# Fitting a minibinder to a DUF2147 domain-containing protein

The binder covers a patch of strands on its target, a DUF2147 domain-containing protein, where arginine and lysine side chains surround a histidine and a threonine. Beside them runs a largely hydrophobic loop.

Target sequence: MNNRIWIQTVIGVMMCLGSIFTYADSIEGYWRSIDDRTGEQLTIIEIRKAPDNTYRGKIVYIYPNAQGVVVTHCVNCPPPYTGKPRLGLEVLTGLIEDPKKPDNFINGRIVESKTGKVYKGKARLTADGKRLHMRGYVGISALGRTVVWIRKDSANP

Starting binder, 75 residues: MPVSEEEMLDIAAWLESLAEEAKERGIDPDDLELEDIEDTAEEIREEVAPPDMTEEVKAQLRAKGRAFKARLAAQ

The two are predicted to dock like this:
Amino acid sequence: MNNRIWIQTVIGVMMCLGSIFTYADSIEGYWRSIDDRTGEQLTIIEIRKAPDNTYRGKIVYIYPNAQGVVVTHCVNCPPPYTGKPRLGLEVLTGLIEDPKKPDNFINGRIVESKTGKVYKGKARLTADGKRLHMRGYVGISALGRTVVWIRKDSANP
Amino acid sequence: MPVSEEEMLDIAAWLESLAEEAKERGIDPDDLELEDIEDTAEEIREEVAPPDMTEEVKAQLRAKGRAFKARLAAQ
């Protein structure tokens, strides 16, 4: 019955590899946001799927700016964000999987946490699972702009 | 005045050609502006028949492409 031992070993290894691929195929987890003009690291965002099947993303870390300052509040933001803390702010809400396109997401609402400006959102996860193309727009998506969030293994900077 | 689907697809093809030129010139494939140009072209192809494609929309898309083209020429 030596084949039973080898079969169980192979199944165990494949289950571990399957878990790794599951992380690569999901947008849940930690993402570093990048300033699209400067390449500067801005925040770490935690994305989780809510019970209503929408993805929500909140700021869990704020990088210091070029002057070494951590900007903790949305001071110049319009209501309802005026003076609110940026840490814990849900910058992404309402995002759902696109039933027509694998690794694509639609119907999102994006808040730029420095300004409080609100955009409609679409997203695309790259094939390697490491980059999330966040497209924010007001009118039509063709006039929008893509920023890229970079996957992280944890909330650690 | 709505623009034709063919005209919008020509703009998408032009943005794609700028993206290919950038990569041939050694621009990092992960360059943020390059990725935005590529995603813009894809959105045009997905939205080629939206009811609000106007001359103003065409002008704005061309302006984005011209700004990126000017950046390439300055490299």

All structures and binding effects here come from computation, with no measurement behind them. Changes are always in the binder, and each mutant is compared with the working design, meaning the best so far.

## 1. Alanine in place of Glu24, leucine in place of Pro51

Neither Glu24 in helix 1 nor loop residue Pro51 steadily touches the target. Predicted binding stays put, so the starting design remains. The replacements make no steady contact either, which probably explains it.

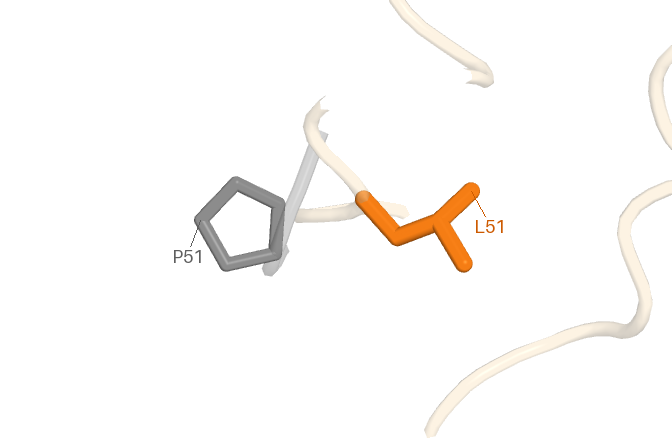
Leucine in place of Pro51, with the old side chain gray and the new orange; target residues, blue in close-ups, are too distant to appear here. Here and below, any dashes link polar atoms that lie close in one sampled model; a bond that most other predictions lack is treated as absent in the text.

## 2. Asparagine in place of Asp39

Asp39 in helix 2 forms a salt bridge with target Arg124 and hydrogen bonds with His133 and Thr146. Against the working design, this mutant's computed binding is equivalent, and it is not kept. Asn39 trades those bonds for contact with target Arg135. New salt bridges from binder Asp30 and Glu43 may compensate.

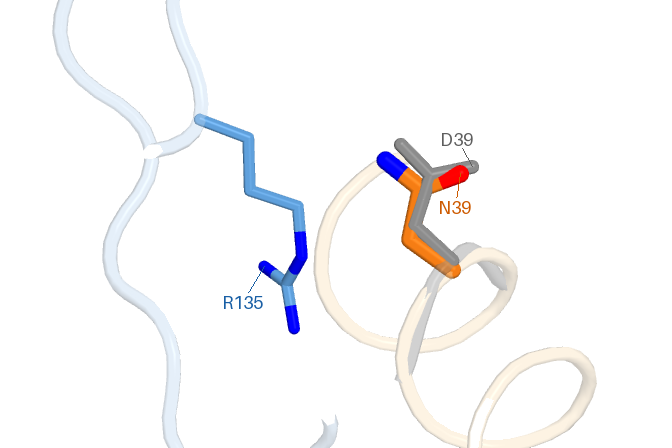
Asparagine in place of Asp39 near target Arg135, with the old binder laid onto the new pose.

## 3. Glutamate in place of Asp30, phenylalanine in place of Met53

Both sit in loops: Asp30 pairs with target Arg131, and Met53 rests against target Ile140. The predicted binding call is a gain, and both changes enter the working design. The new residues keep the same partners, so the contacts do not explain the gain or say which change supplies it.

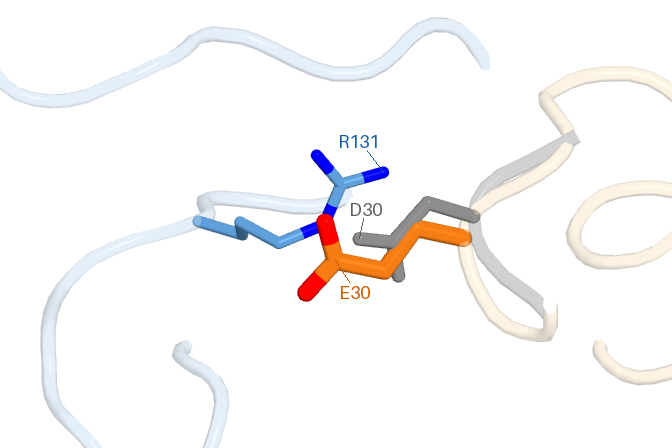
Glutamate in place of Asp30, beside target Arg131.

## 4. Valine in place of Glu35, serine in place of Thr40 and Pro50

In helix 2, Glu35 pairs with target Arg131 and hydrogen-bonds to His133, while Thr40 hydrogen-bonds to target Arg135. Loop residue Pro50 has no steady partner. The prediction is strongly favorable, and all three changes are carried forward.

Val35 lies against target His133, Ser40 keeps Arg135 and adds a hydrogen bond to the target's Ala142 backbone, and Ser50 grazes target Ile140. Binder Glu30 exchanges its Arg131 salt bridge for a hydrogen bond to His133. Smaller side chains may let the helix settle better, though no single change can be credited.

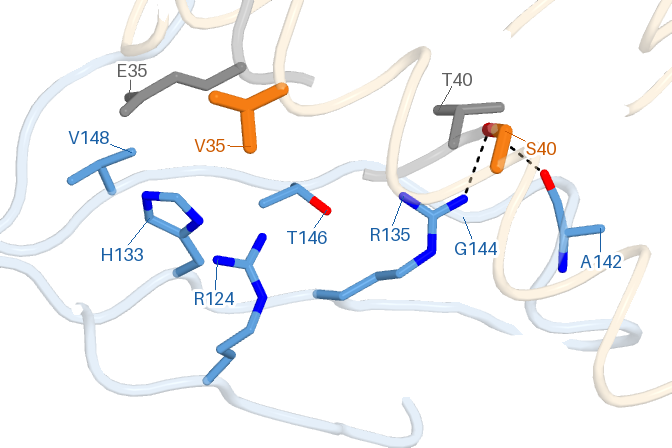
Valine in place of Glu35 and serine in place of Thr40, with target residues including His133, Arg135 and Ala142.

## 5. Glutamate in place of Val35 and Asp36

Val35 touches target His133, and its helix neighbor Asp36 bonds to target Arg135 and the Thr146 backbone. With these changes, binding is expected to be far poorer, so they are dropped. Glu36 keeps both bonds and Glu35 pairs with target Arg131, but binder Glu30 loses its bond to His133 and Ser40 its bond to Ala142. The longer acids may disturb their neighbors' fit.

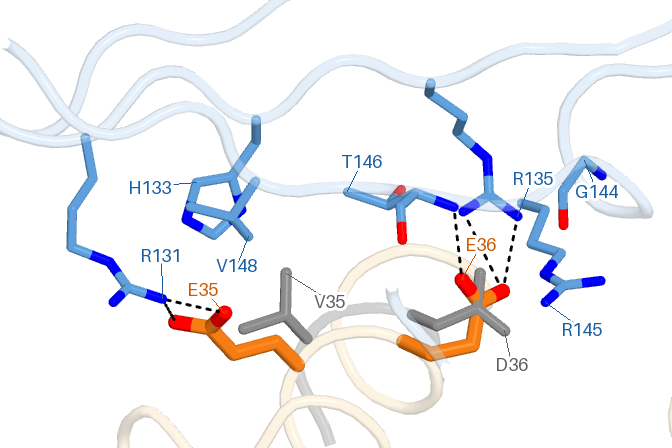
Glutamate in place of Val35 and Asp36, near target Arg131, His133, Arg135 and Thr146.

## 6. Arginine in place of Glu20, aspartate in place of Glu30, serine in place of Pro51

Glu30 touches target Arg131 and bonds to His133, whereas Glu20 in helix 1 and Pro51 lack steady contacts. The computed verdict is strongly unfavorable, and nothing is kept. Arg20 stays clear of the target, Ser51 brushes Ile140, and Asp30 only skims Thr126, Arg131 and His133. Lost reach at position 30 probably contributes.

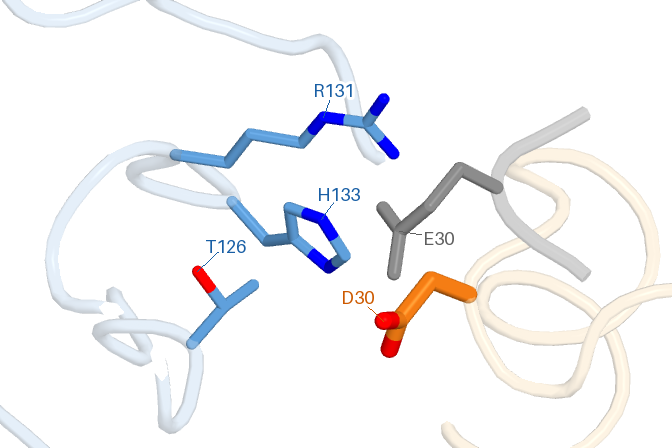
Aspartate in place of Glu30, with target Thr126, Arg131 and His133.

## 7. Valine in place of Glu43 and Ile44

In helix 2, Glu43 pairs with target Lys122 and hydrogen-bonds to Ser141, while Ile44 grazes target Ala142. Predicted binding goes down sharply, so the working design stands. Val43 touches target Arg135, Ser141 and Ala142 but makes neither polar bond, and Val44 still grazes Ala142. Removing an acid beside basic residues is a plausible cause.

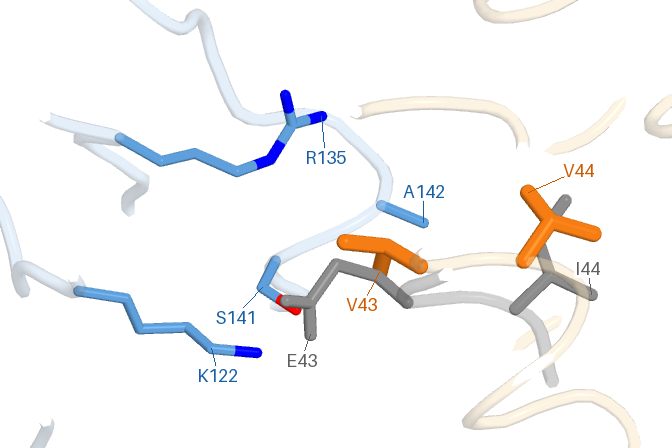
Valine in place of Glu43 and Ile44, with target Lys122, Arg135, Ser141 and Ala142.

## 8. Aspartate in place of Glu30

Here Glu30, which contacts target Arg131 and His133, changes alone. Modelled binding is judged worse than the working design's, and glutamate stays. One methylene shorter, Asp30 hardly reaches Arg131 and loses the His133 bond, the likely cost. The drop is milder than in mutant 6, suggesting that the other changes there also mattered.

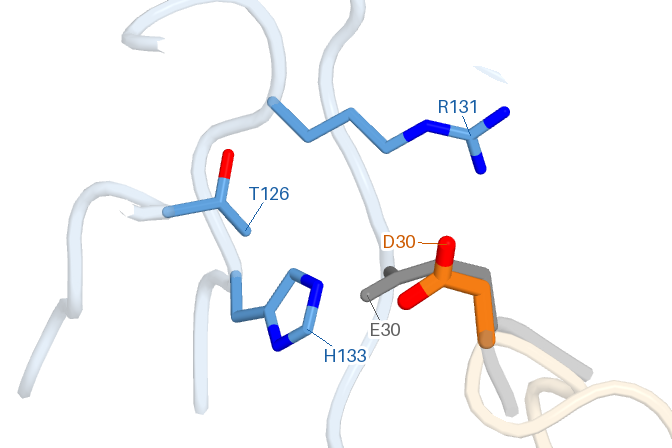
Aspartate in place of Glu30, near target Thr126, Arg131 and His133.

## 9. Phenylalanine in place of Glu46, alanine in place of Phe53

Glu46 in helix 2 pairs with target Lys101, and Phe53 covers target Ile140 and Ala142. The predicted call is a large loss, and both are discarded. The mutant cannot be placed reliably, so its contacts are unknown. Giving up a charge pair and hydrophobic bulk together may be too much.

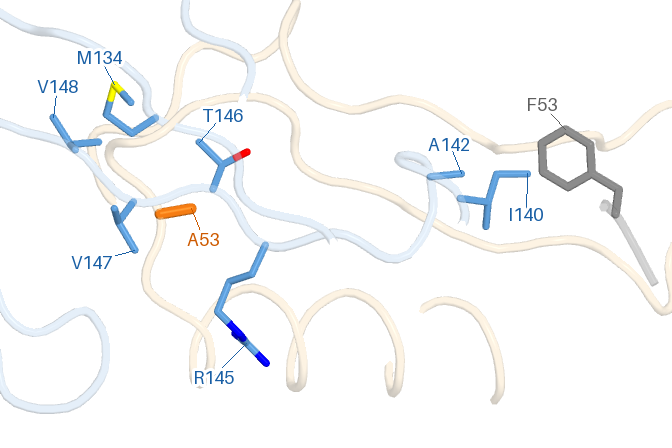
Alanine in place of Phe53, laid onto the earlier design's pose, with target residues including Ile140 and Ala142.

## 10. Phenylalanine in place of Asp36, glutamate in place of Asp39

These binder aspartates pair with target Arg135 and Arg124 respectively, and both hydrogen-bond to Thr146. The combination is computed to be very unfavorable and is set aside. No dependable bound arrangement emerges. A bulky ring and a longer acid may fit poorly in this polar patch.

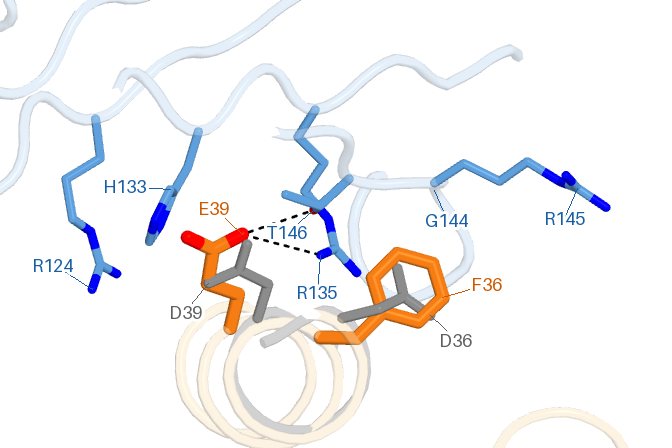
Phenylalanine in place of Asp36 and glutamate in place of Asp39, near target Arg124, Arg135 and Thr146.

## 11. Proline in place of Leu32

Leu32, early in helix 2, touches the target's own Asp36 and Val148. If proline goes in, binding is expected to be comparable, so leucine stays. Pro32 keeps only the contact with target Asp36, suggesting that touching Val148 adds little. Proline is also often tolerated near a helix's start.

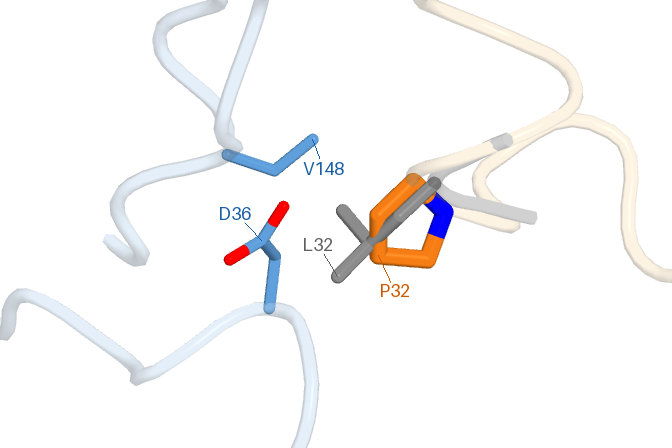
Proline in place of Leu32, with target Asp36 and Val148.

## 12. Arginine in place of Leu32, tyrosine in place of Glu42

Leu32 meets target Asp36 and Val148, while Glu42 in helix 2 pairs with target Lys101. The predicted verdict is neutral, and neither change is adopted. Arg32 touches target Asp36 but approaches the like-charged Arg145. Tyr42 leans on Lys101 and hydrogen-bonds to it, perhaps making up for the salt bridge.

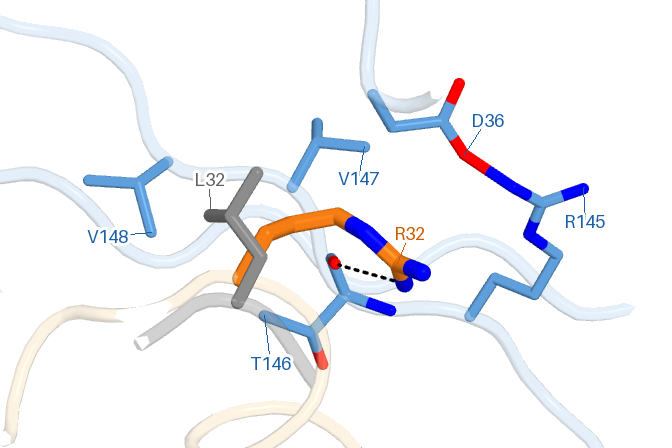
Arginine in place of Leu32, near target Asp36, Arg145 and Val148.

## 13. Glutamate in place of Ser17, aspartate in place of Glu30, methionine in place of Phe53

Ser17 in helix 1 has no steady partner, Glu30 contacts target Arg131 and His133, and Phe53 contacts target Ile140 and Ala142. Computed binding goes down, and the working design holds. Glu17 stays out of contact, Asp30 pairs with Arg131 but lacks the His133 bond, and Met53 retains only Ile140. The change at position 30 could account for this alone.

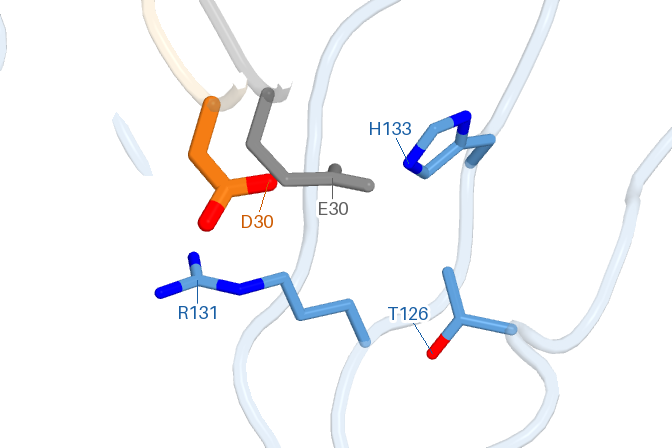
Aspartate in place of Glu30, beside target Thr126, Arg131 and His133.

## 14. Alanine in place of Glu24, aspartate in place of Glu30, proline in place of Ser50

Glu24 makes no steady contact, Glu30 meets target Arg131 and His133, and Ser50 brushes target Ile140. Against the working design, predicted binding is far worse, and the mutant is dropped. Asp30 again pairs with Arg131 without bonding to His133, while Ala24 and Pro50 have no steady partners. Since mutant 1 tolerated Ala24, a loop stiffened by proline may explain the extra loss.

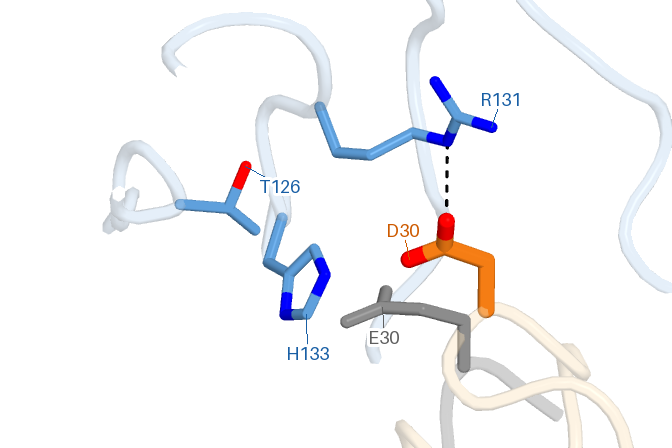
Aspartate in place of Glu30, shown with target Thr126, Arg131 and His133.

## 15. Methionine in place of Val57

Val57 in helix 3 sits against target Ile140 and Leu143. The modelled binding call is a loss, so valine stays. Met57 keeps both partners, but binder Gln60 loses target Leu143, and binder Ser40 and Leu61 lose their contacts with Ala142. The longer side chain may push the target loop away.

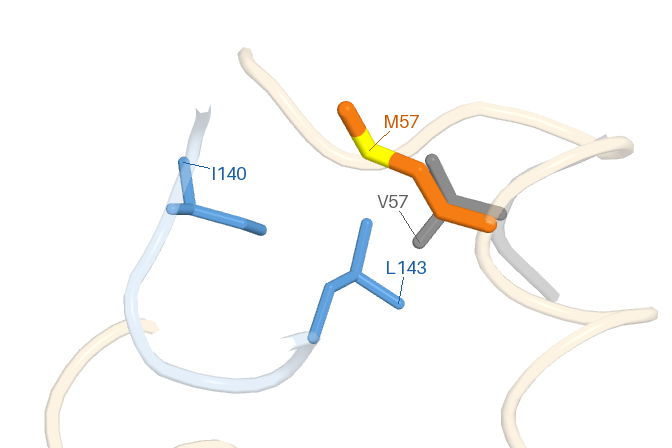
Methionine in place of Val57, with target Ile140 and Leu143.

## 16. Aspartate in place of Glu43

Glu43 pairs with target Lys122, hydrogen-bonds to Ser141 and touches Ala142. The change is predicted to be favorable and joins the working design. Asp43 keeps those interactions and adds a salt bridge to target Arg135. The shorter acid seems better placed to engage both positive charges.

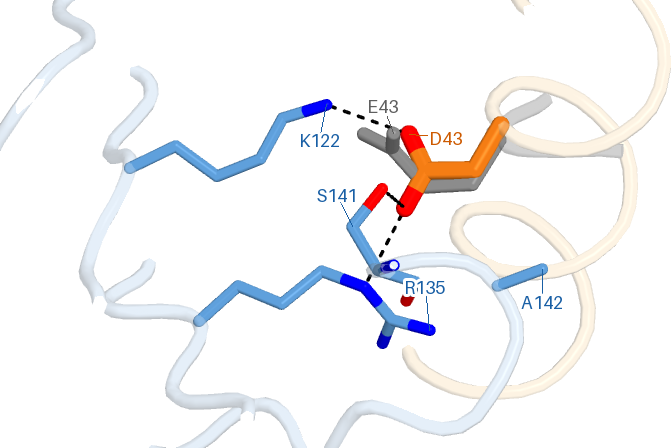
Aspartate in place of Glu43, with target Lys122, Arg135, Ser141 and Ala142.

## 17. Aspartate in place of Glu30, alongside Asp43

In the updated working design, Glu30 still touches target Arg131 and bonds to His133. If it is shortened, binding is expected to be poorer, so glutamate is retained. Asp30 gains a salt bridge with Arg131, which apparently does not repay the lost His133 bond.

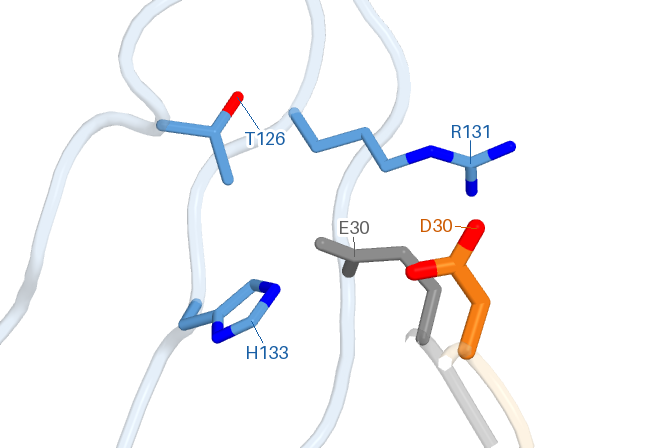
Aspartate in place of Glu30, next to target Thr126, Arg131 and His133.

## What this target wants from a binder

The best design is mutant 16, predicted to bind far better than the start through a confidently modelled interface. Its new residues are Glu30, Val35, Ser40, Asp43, Ser50 and Phe53.

Final sequence: MPVSEEEMLDIAAWLESLAEEAKERGIDPEDLELVDIEDSAEDIREEVASPDFTEEVKAQLRAKGRAFKARLAAQ

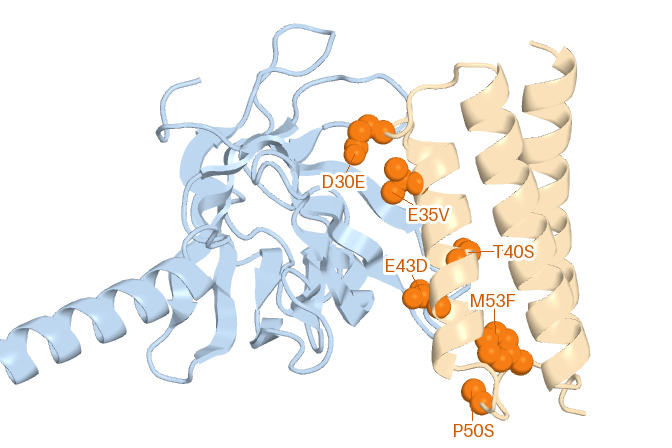
The final complex, with the target pale blue, the binder pale orange and side chains that differ from the start as orange spheres.

The predictions favor acids of the right length facing the target's basic strands. The clearest cases are binder Glu30, which reaches target His133, and the shorter Asp43, which pairs with target Lys122 and Arg135. Binder Asp36 also engages Arg135, while Glu42 and Glu46 meet target Lys101. Not every acid looks essential, since Asn39 and Tyr42 appear in neutral mutants, and position 32 accepts quite different side chains.

The predictions also favor compact Val35 and Ser40 together with Ser50, and a hydrophobic surface of Phe53, Val57 and Leu61 against the target loop from Ile140 to Leu143, though phenylalanine's own benefit is never isolated. They argue against shortening Glu30 or putting methionine at 57. From combined changes only, they also disfavor larger residues at 36, valine at 43, proline at 50 and alanine at 53.